The target is surface presentation of antigens protein SpaK, from Shigella sonnei.

Target sequence: MSNINLVQLVRDSLFTIGCPPSIITDLDSHSAITISLDSMPAINIALVNEQVMLWANFDAPSDVKLQSSAYNILNLMLMNFSYSINELVELHRSDEYLQLRVVIKDDYVHDGIVFAEILHEFYQRMEILNEVL

Starting nanobody binder, numbered sequentially along the chain: EVQLVESGGGLVQPGGSLTLSCAASGSTGAIMVMAWYRQAPGKKRELVAEIRLSGGTNYMDSVKGRFTISRDNAKNSVYLQMNSLRAEDTAVYYCAARTFRFGGRTSDHWGQGTLVTVSS

A model of the two together, with the target as the first chain:
């Protein structure tokens, strides 16, 4: 059974960054939290199998765009993500989305300052992917 | 407009010590990382040490055990304690900060530099 208070973790992280809480939605009894962004997909945060998961759904690129960006995408996916259980950020493809996803080590989900650093690093990966798609 | 002001550079003999200081002002977002870089004449600028908001640090190999980075989050200030200084530590030292806020781009900011000379 998880001892993680996800809502409080996210609130503490956003306080550390200095963001207004109005950018967060779904803070009630649901397990998923959404951080809305203007120029990029939202950051989604939830407990999945008692682990904290972050993900963002980018519009699936055309096959031509994917082919032309493949080297840059590969370099992005090879970057180490030390907060993740597998040391990487994952990329998952569907018909609608190219999804950036990470599952966070339990060591890092109890301190809002550390989680703010995680949000920052995930955001940087999103910025890189956004520029190459 | 983040402004970074370095101080504490100077002339020091080999084996000596020096403390560099840098204060940040004007940030509209969190300063997630503060760092010291250095550049010797004719060489590329290189990362010396960095410190994250949570206190996590990273050092270049040649300074481990000799240099200590610290930060004061309340003052938005970063410090580099340099001990057991060597001639190869001679360089212009630059303070750097990486700021973050949602909806903006991650931004890197640089000071103007402070000269450290290690000479007999």
């Amino acid at each position: 059974m998880s001892n993680i208070n996800l809502v409080q973790l996210v609130r503490d992280s956003l306080f550390t960054i200095g963001c207004p809480p109005s950018i967060i939605t779904d803070l009630d009894s649901h397990s998923a939290i959404t951080i809305s962004l203007d120029s990029m997909p939202a950051i989604n945060i939830a407990l999945v199998n008692e682990q904290v998961m972050l993900w963002a759904n980018f519009d699936a690129p055309s096959d031509v765009k994917l082919q032309s960006s493949a080297y840059n995408i590969l370099n992005l996916m090879l970057m180490n993500f030390s907060y993740s259980i597998n040391e990487l950020v994952e990329l998952h493809r569907s018909d609608e989305y190219l999804q950036l996803r990470v599952v966070i080590k339990d060591d890092y989900v109890h301190d809002g300052i550390v989680f703010a650093e995680i949000l920052h690093e995930f955001y940087q990966r999103m910025e890189i992917l956004n520029e190459v798609l | 407009e983040v402004q970074l002001v370095e101080s504490g550079g100077g002339l020091v003999q080999p084996g000596g010590s020096l403390t560099l200081s840098c204060a940040a002002s004007g940030s509209t977002g969190a300063i997630m990382v503060m760092a010291w870089y250095r550049q010797a004449p004719g060489k590329k600028r290189e990362l010396v040490a960095e410190i994250r908001l949570s206190g996590g640090t990273n050092y270049m190999d040649s300074v481990k055990g000799r240099f200590t980075i610290s930060r004061d989050n309340a003052k938005n200030s970063v410090y580099l304690q340099m001990n057991s200084l060597r001639a190869e530590d001679t360089a212009v030292y630059y303070c750097a900060a990486r700021t973050f806020r949602f909806g903006g781009r991650t931004s890197d900011h640089w000071g103007q530099g402070t000269l450290v000379t290690v000479s007999s």

Nothing here is measured in a lab: every structure and every effect is a computed prediction.

Given the binder swaps G29Y and T106S, the model expects weaker binding than for the starting design, which remains the baseline. In CDR1, G29 only grazes target I17, and tyrosine finds no lasting partner. In CDR3, T106 makes two hydrogen bonds to target E127, whereas serine bonds to target H120 instead. Either swap could be responsible.

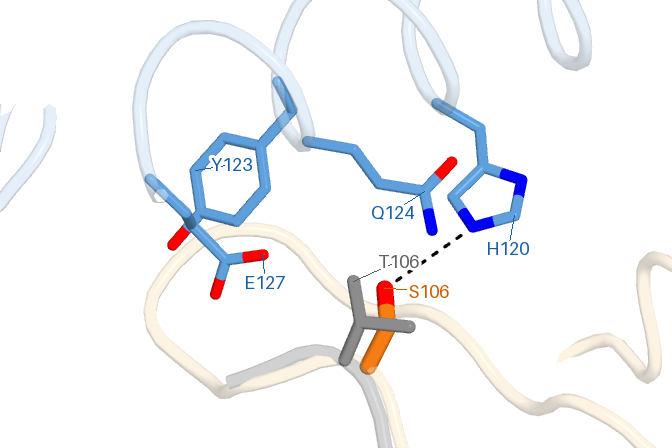
T106S beside target H120, Y123, Q124 and E127, with the old side chain gray, the new one orange and target residues blue. Only one of the repeated predictions is pictured each time, with dashes for its possible hydrogen bonds; only those that persist from model to model count as bonds in the text.

Benchmarked against the baseline, the M32F/T106S mutant ranks far lower for predicted binding. M32, in CDR1, lies against target A116, E117 and H120. Phenylalanine keeps these partners and adds I17, but binder R52 loses its salt bridge and binder R98 and F100 each lose a contact, suggesting that the rigid ring crowds its neighbours. S106 again lets go of target E127.

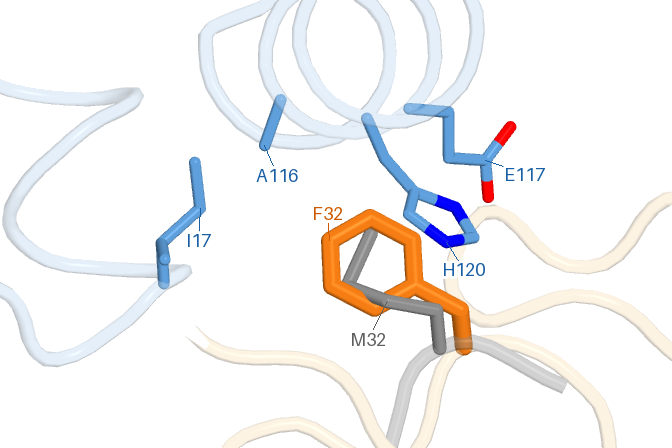
M32F with target I17, A116, E117 and H120.

The F100L/F102L mutant, modelled in complex with the target, appears to be a weaker binder. In CDR3, L100 preserves the contacts with target I17, H120 and Y123. F102, however, fills a largely hydrophobic pocket formed by target L14, I17, C19, I23, I35, L37, I43, L119 and Y123. Leucine reaches only C19 and Y123, so incomplete filling is a plausible cause.

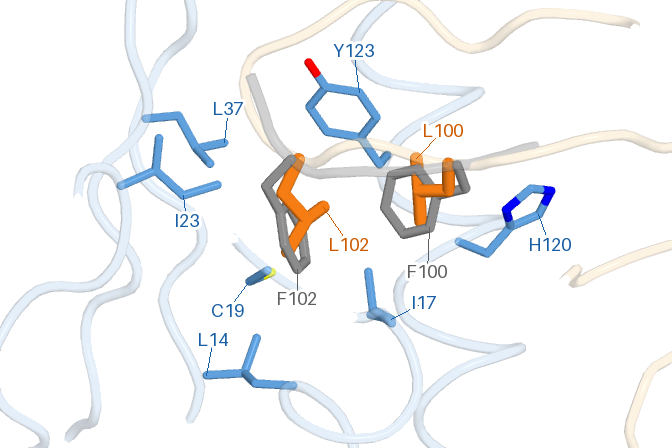
F100L and F102L among target L14, I17, C19, I23, L37, H120 and Y123.

Together, A30V in CDR1 and R101K in CDR3 have a roughly neutral influence on predicted binding. Valine rests on target I17 as alanine does, and lysine keeps the positive charge at a position that hardly meets the target. Neither conservative swap is retained.

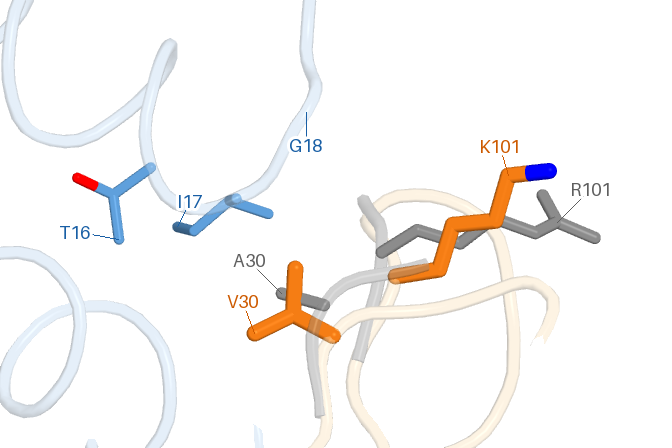
A30V and R101K near target T16, I17 and G18.

With R52K in CDR2, binding is expected to be essentially unaltered. Lysine still lies against target E117 but trades the salt bridge for a hydrogen bond to target Y83. The loss and gain may offset each other, and the baseline keeps R52.

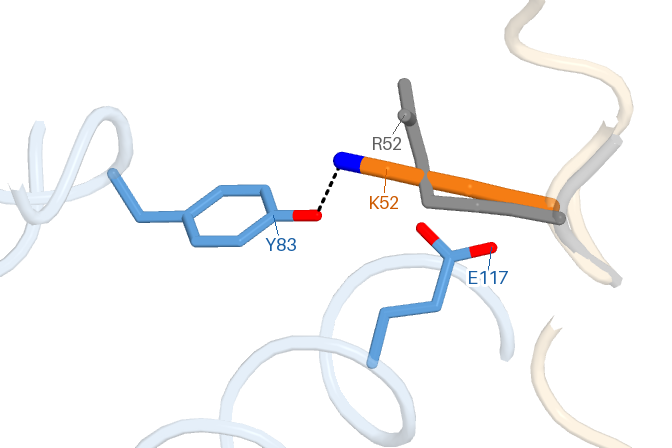
R52K with target Y83 and E117.

Compared with the baseline, the G104E mutant ranks higher for predicted binding and replaces it. This CDR3 position makes the same backbone hydrogen bond to target Y123 before and after, while binder F100 gains contact with target L119. The new side chain has no contact that explains the improvement, though replacing a flexible glycine may steady the loop.

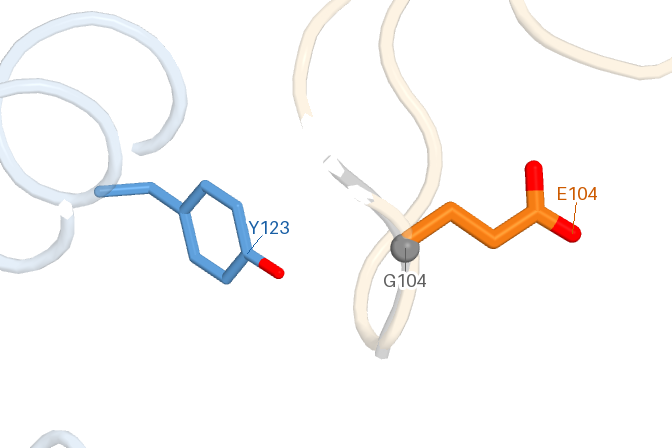
G104E beside target Y123.

Modelled on the target, the A30V/T106I mutant seems a stronger binder, and it becomes the baseline. V30 simply maintains the contact with target I17. I106 gives up threonine's side-chain hydrogen bond to target E127, keeps the backbone one, and settles along target H120, Y123, Q124 and E127. Broader nonpolar contact with this helix probably helps, although neither swap is tested alone.

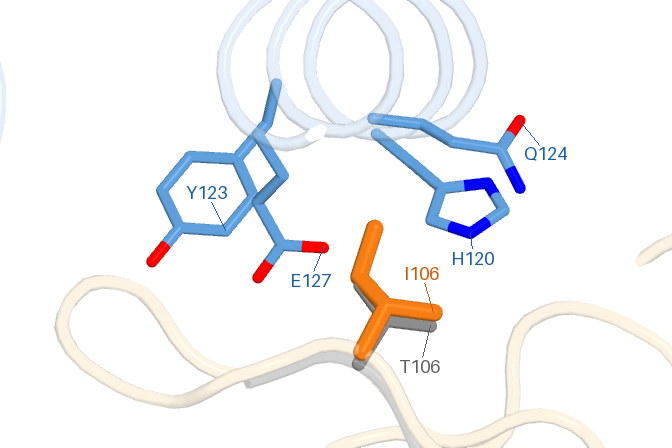
T106I with target H120, Y123, Q124 and E127.

Introducing V30S and M32F into CDR1 disfavors predicted binding. Serine exchanges nonpolar contact with target I17 for a hydrogen bond to the backbone of target T16. With F32 present, binder R52 again loses its salt bridge to target E117, and binder R98 again leaves target H120. This repetition supports the idea that the ring fits poorly here.

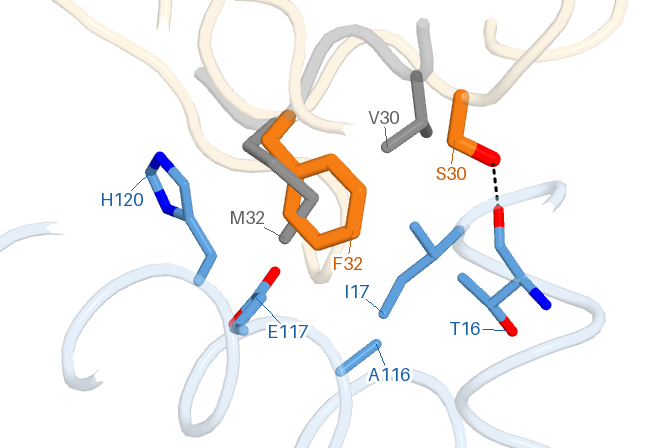
V30S and M32F with target T16, I17, A116, E117 and H120.

Given V33N and F100N, the model expects greatly diminished binding. V33, in CDR1, only brushes target H120, but F100 nestles among target I17, L119, H120 and Y123, a site likely to suit a small polar amide badly. The mutant cannot be placed reliably on the target, so this reasoning rests on the old contacts alone.

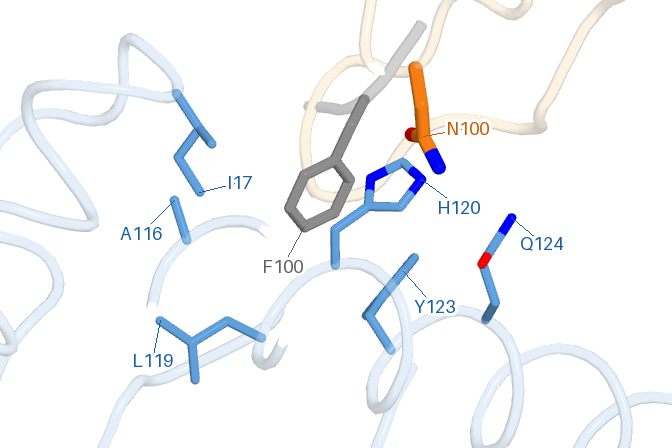
F100N with target I17, A116, L119, H120, Y123 and Q124.

Set against the baseline, the E104G/I106S mutant ranks far lower for computed binding. G104 keeps the backbone bond to target Y123. S106 forms both hydrogen bonds to target E127 but lacks isoleucine's broad contact with the helix. Those bonds apparently cannot compensate for removing the glutamate and the isoleucine together.

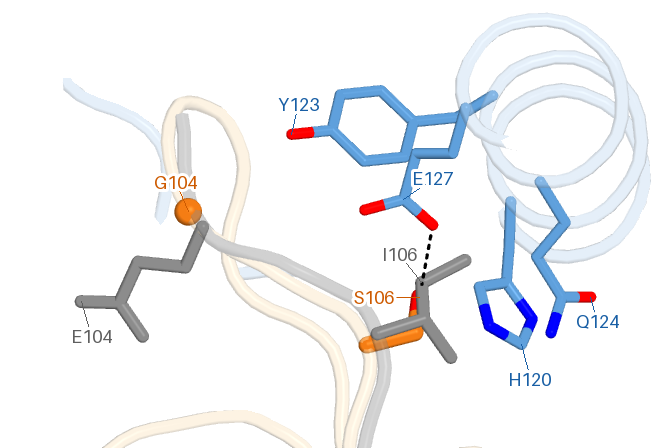
E104G and I106S with target H120, Y123, Q124 and E127.

The R98H mutant, as modelled in the complex, looks like a weaker binder. This CDR3 residue still touches target H120 and even adds a hydrogen bond to it. Elsewhere, binder M32 loses target A116, binder F102 loses target I23, and the salt bridge from binder R105 to target E131 breaks. These losses may outweigh the new bond.

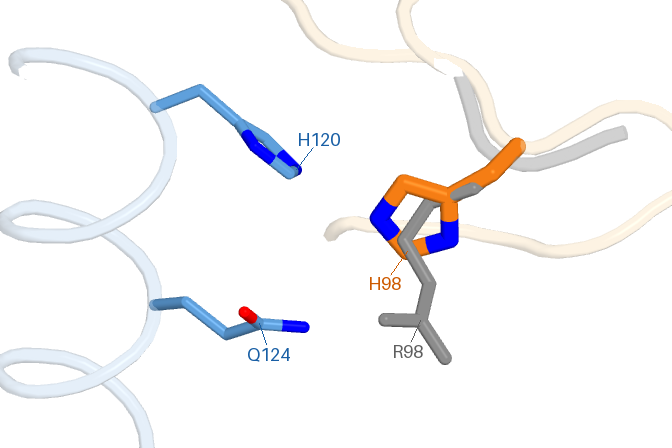
R98H beside target H120 and Q124.

Pairing V33I with R52K slightly favors predicted binding, and both swaps enter the baseline. I33, like valine, scarcely reaches target H120, while K52 again trades the salt bridge with target E117 for a bond to target Y83. Since R52K alone is neutral in the starting design, I33 may contribute, but the contacts do not explain the small gain.

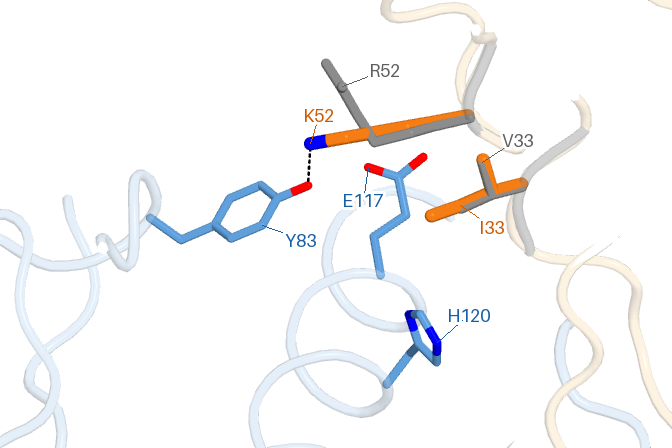
V33I and R52K with target Y83, E117 and H120.

When R98H is made in this new baseline, binding is expected to diminish. The hydrogen bond to target H120 reappears, but binder M32 again loses target A116, and binder I106 parts from target H120. Arginine's longer, more flexible side chain may better accommodate the surrounding residues.

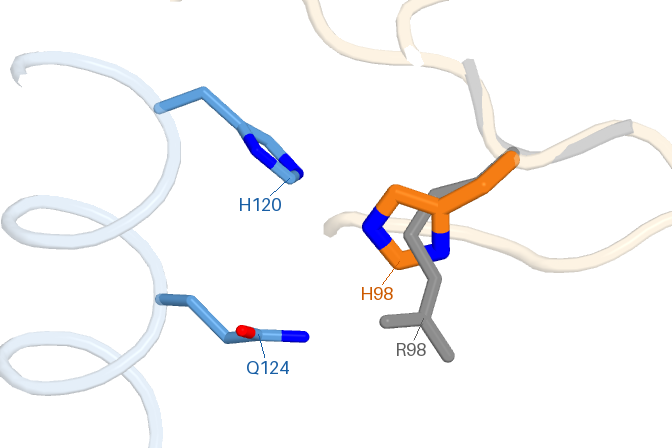
R98H with target H120 and Q124.

Relative to the baseline, the M32H/F102M mutant ranks far lower for predicted binding. H32 loses contact with target E117, and binder V30 comes away from target I17. M102 reaches all of the target pocket except L14, although a flexible chain may fill it less snugly than a flat ring. The two effects cannot be separated.

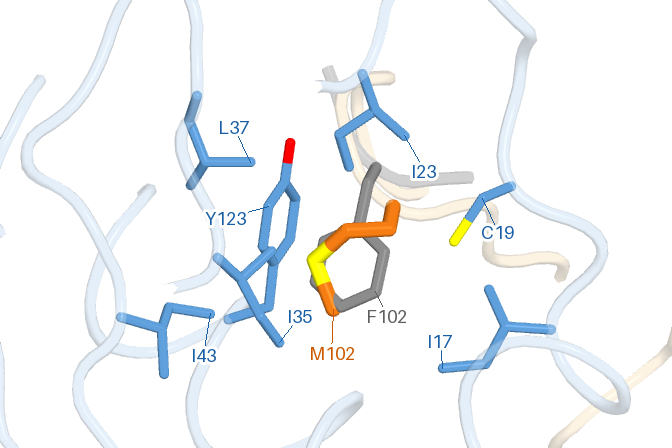
F102M among target I17, C19, I23, I35, L37, I43 and Y123.

In the modelled complex, the V30F/F102V mutant appears to bind more weakly. F30 spreads across target T16, I17 and G18, but the short V102 retains only C19 and I23 of the target pocket. Extra contact from CDR1 seemingly fails to make up for an underfilled pocket.

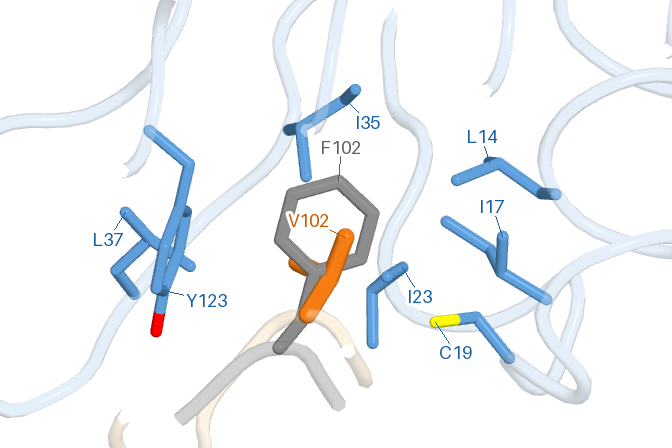
F102V among target L14, I17, C19, I23, I35, L37 and Y123.

Placing V30E and M32D in CDR1 strongly disfavors predicted binding. No dependable structure of the complex emerges, so the new contacts are unknown. Both swaps put negative charge where nonpolar side chains meet the target: glutamate probably suits target I17 poorly, and aspartate may be repelled by target E117.

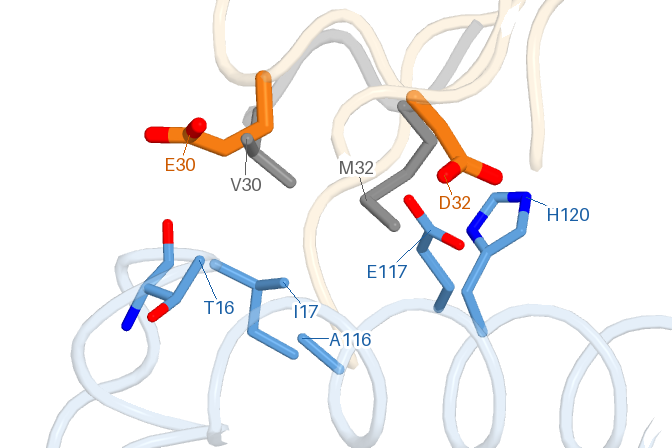
V30E and M32D with target T16, I17, A116, E117 and H120.

The best design carries A30V, V33I, R52K, G104E and T106I. It ranks far above the starting design for predicted binding, and its interface is modelled with confidence.

Final sequence: EVQLVESGGGLVQPGGSLTLSCAASGSTGVIMIMAWYRQAPGKKRELVAEIKLSGGTNYMDSVKGRFTISRDNAKNSVYLQMNSLRAEDTAVYYCAARTFRFGERISDHWGQGTLVTVSS

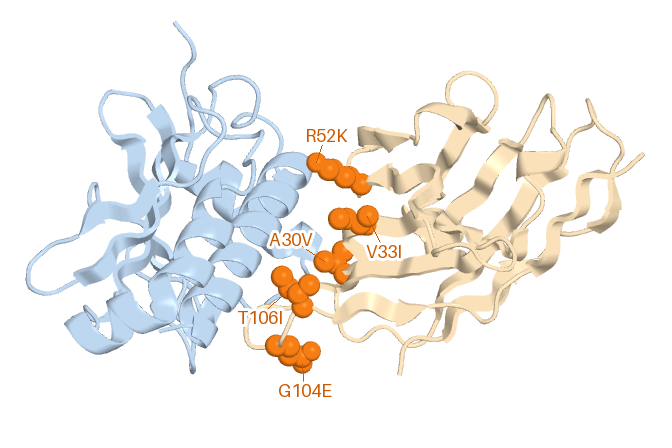
The whole final complex, with the target pale blue, the binder pale orange and the side chains that differ from the start as orange spheres.

Against SpaK, the predictions favor a binder whose CDR3 supplies large hydrophobic side chains: F102 in the pocket, F100 between target I17 and the helix bearing H120 and Y123, and I106 farther along that helix. They also prefer glutamate to glycine at binder position 104, and arginine to histidine at 98. Backbone hydrogen bonds from binder G103 and E104 to target Y123, and the salt bridge from binder R105 to target E131, accompany this core.

In CDR1, the favored designs have a small nonpolar residue at 30 and flexible methionine at 32. In CDR2, either arginine or lysine serves at 52, while L53 and S54, which are never varied, hydrogen-bond to target E117. The predictions argue against replacing either CDR3 phenylalanine, putting a ring at 32, making 30 and 32 acidic, or using serine at 106, though each of these cautions comes from paired swaps.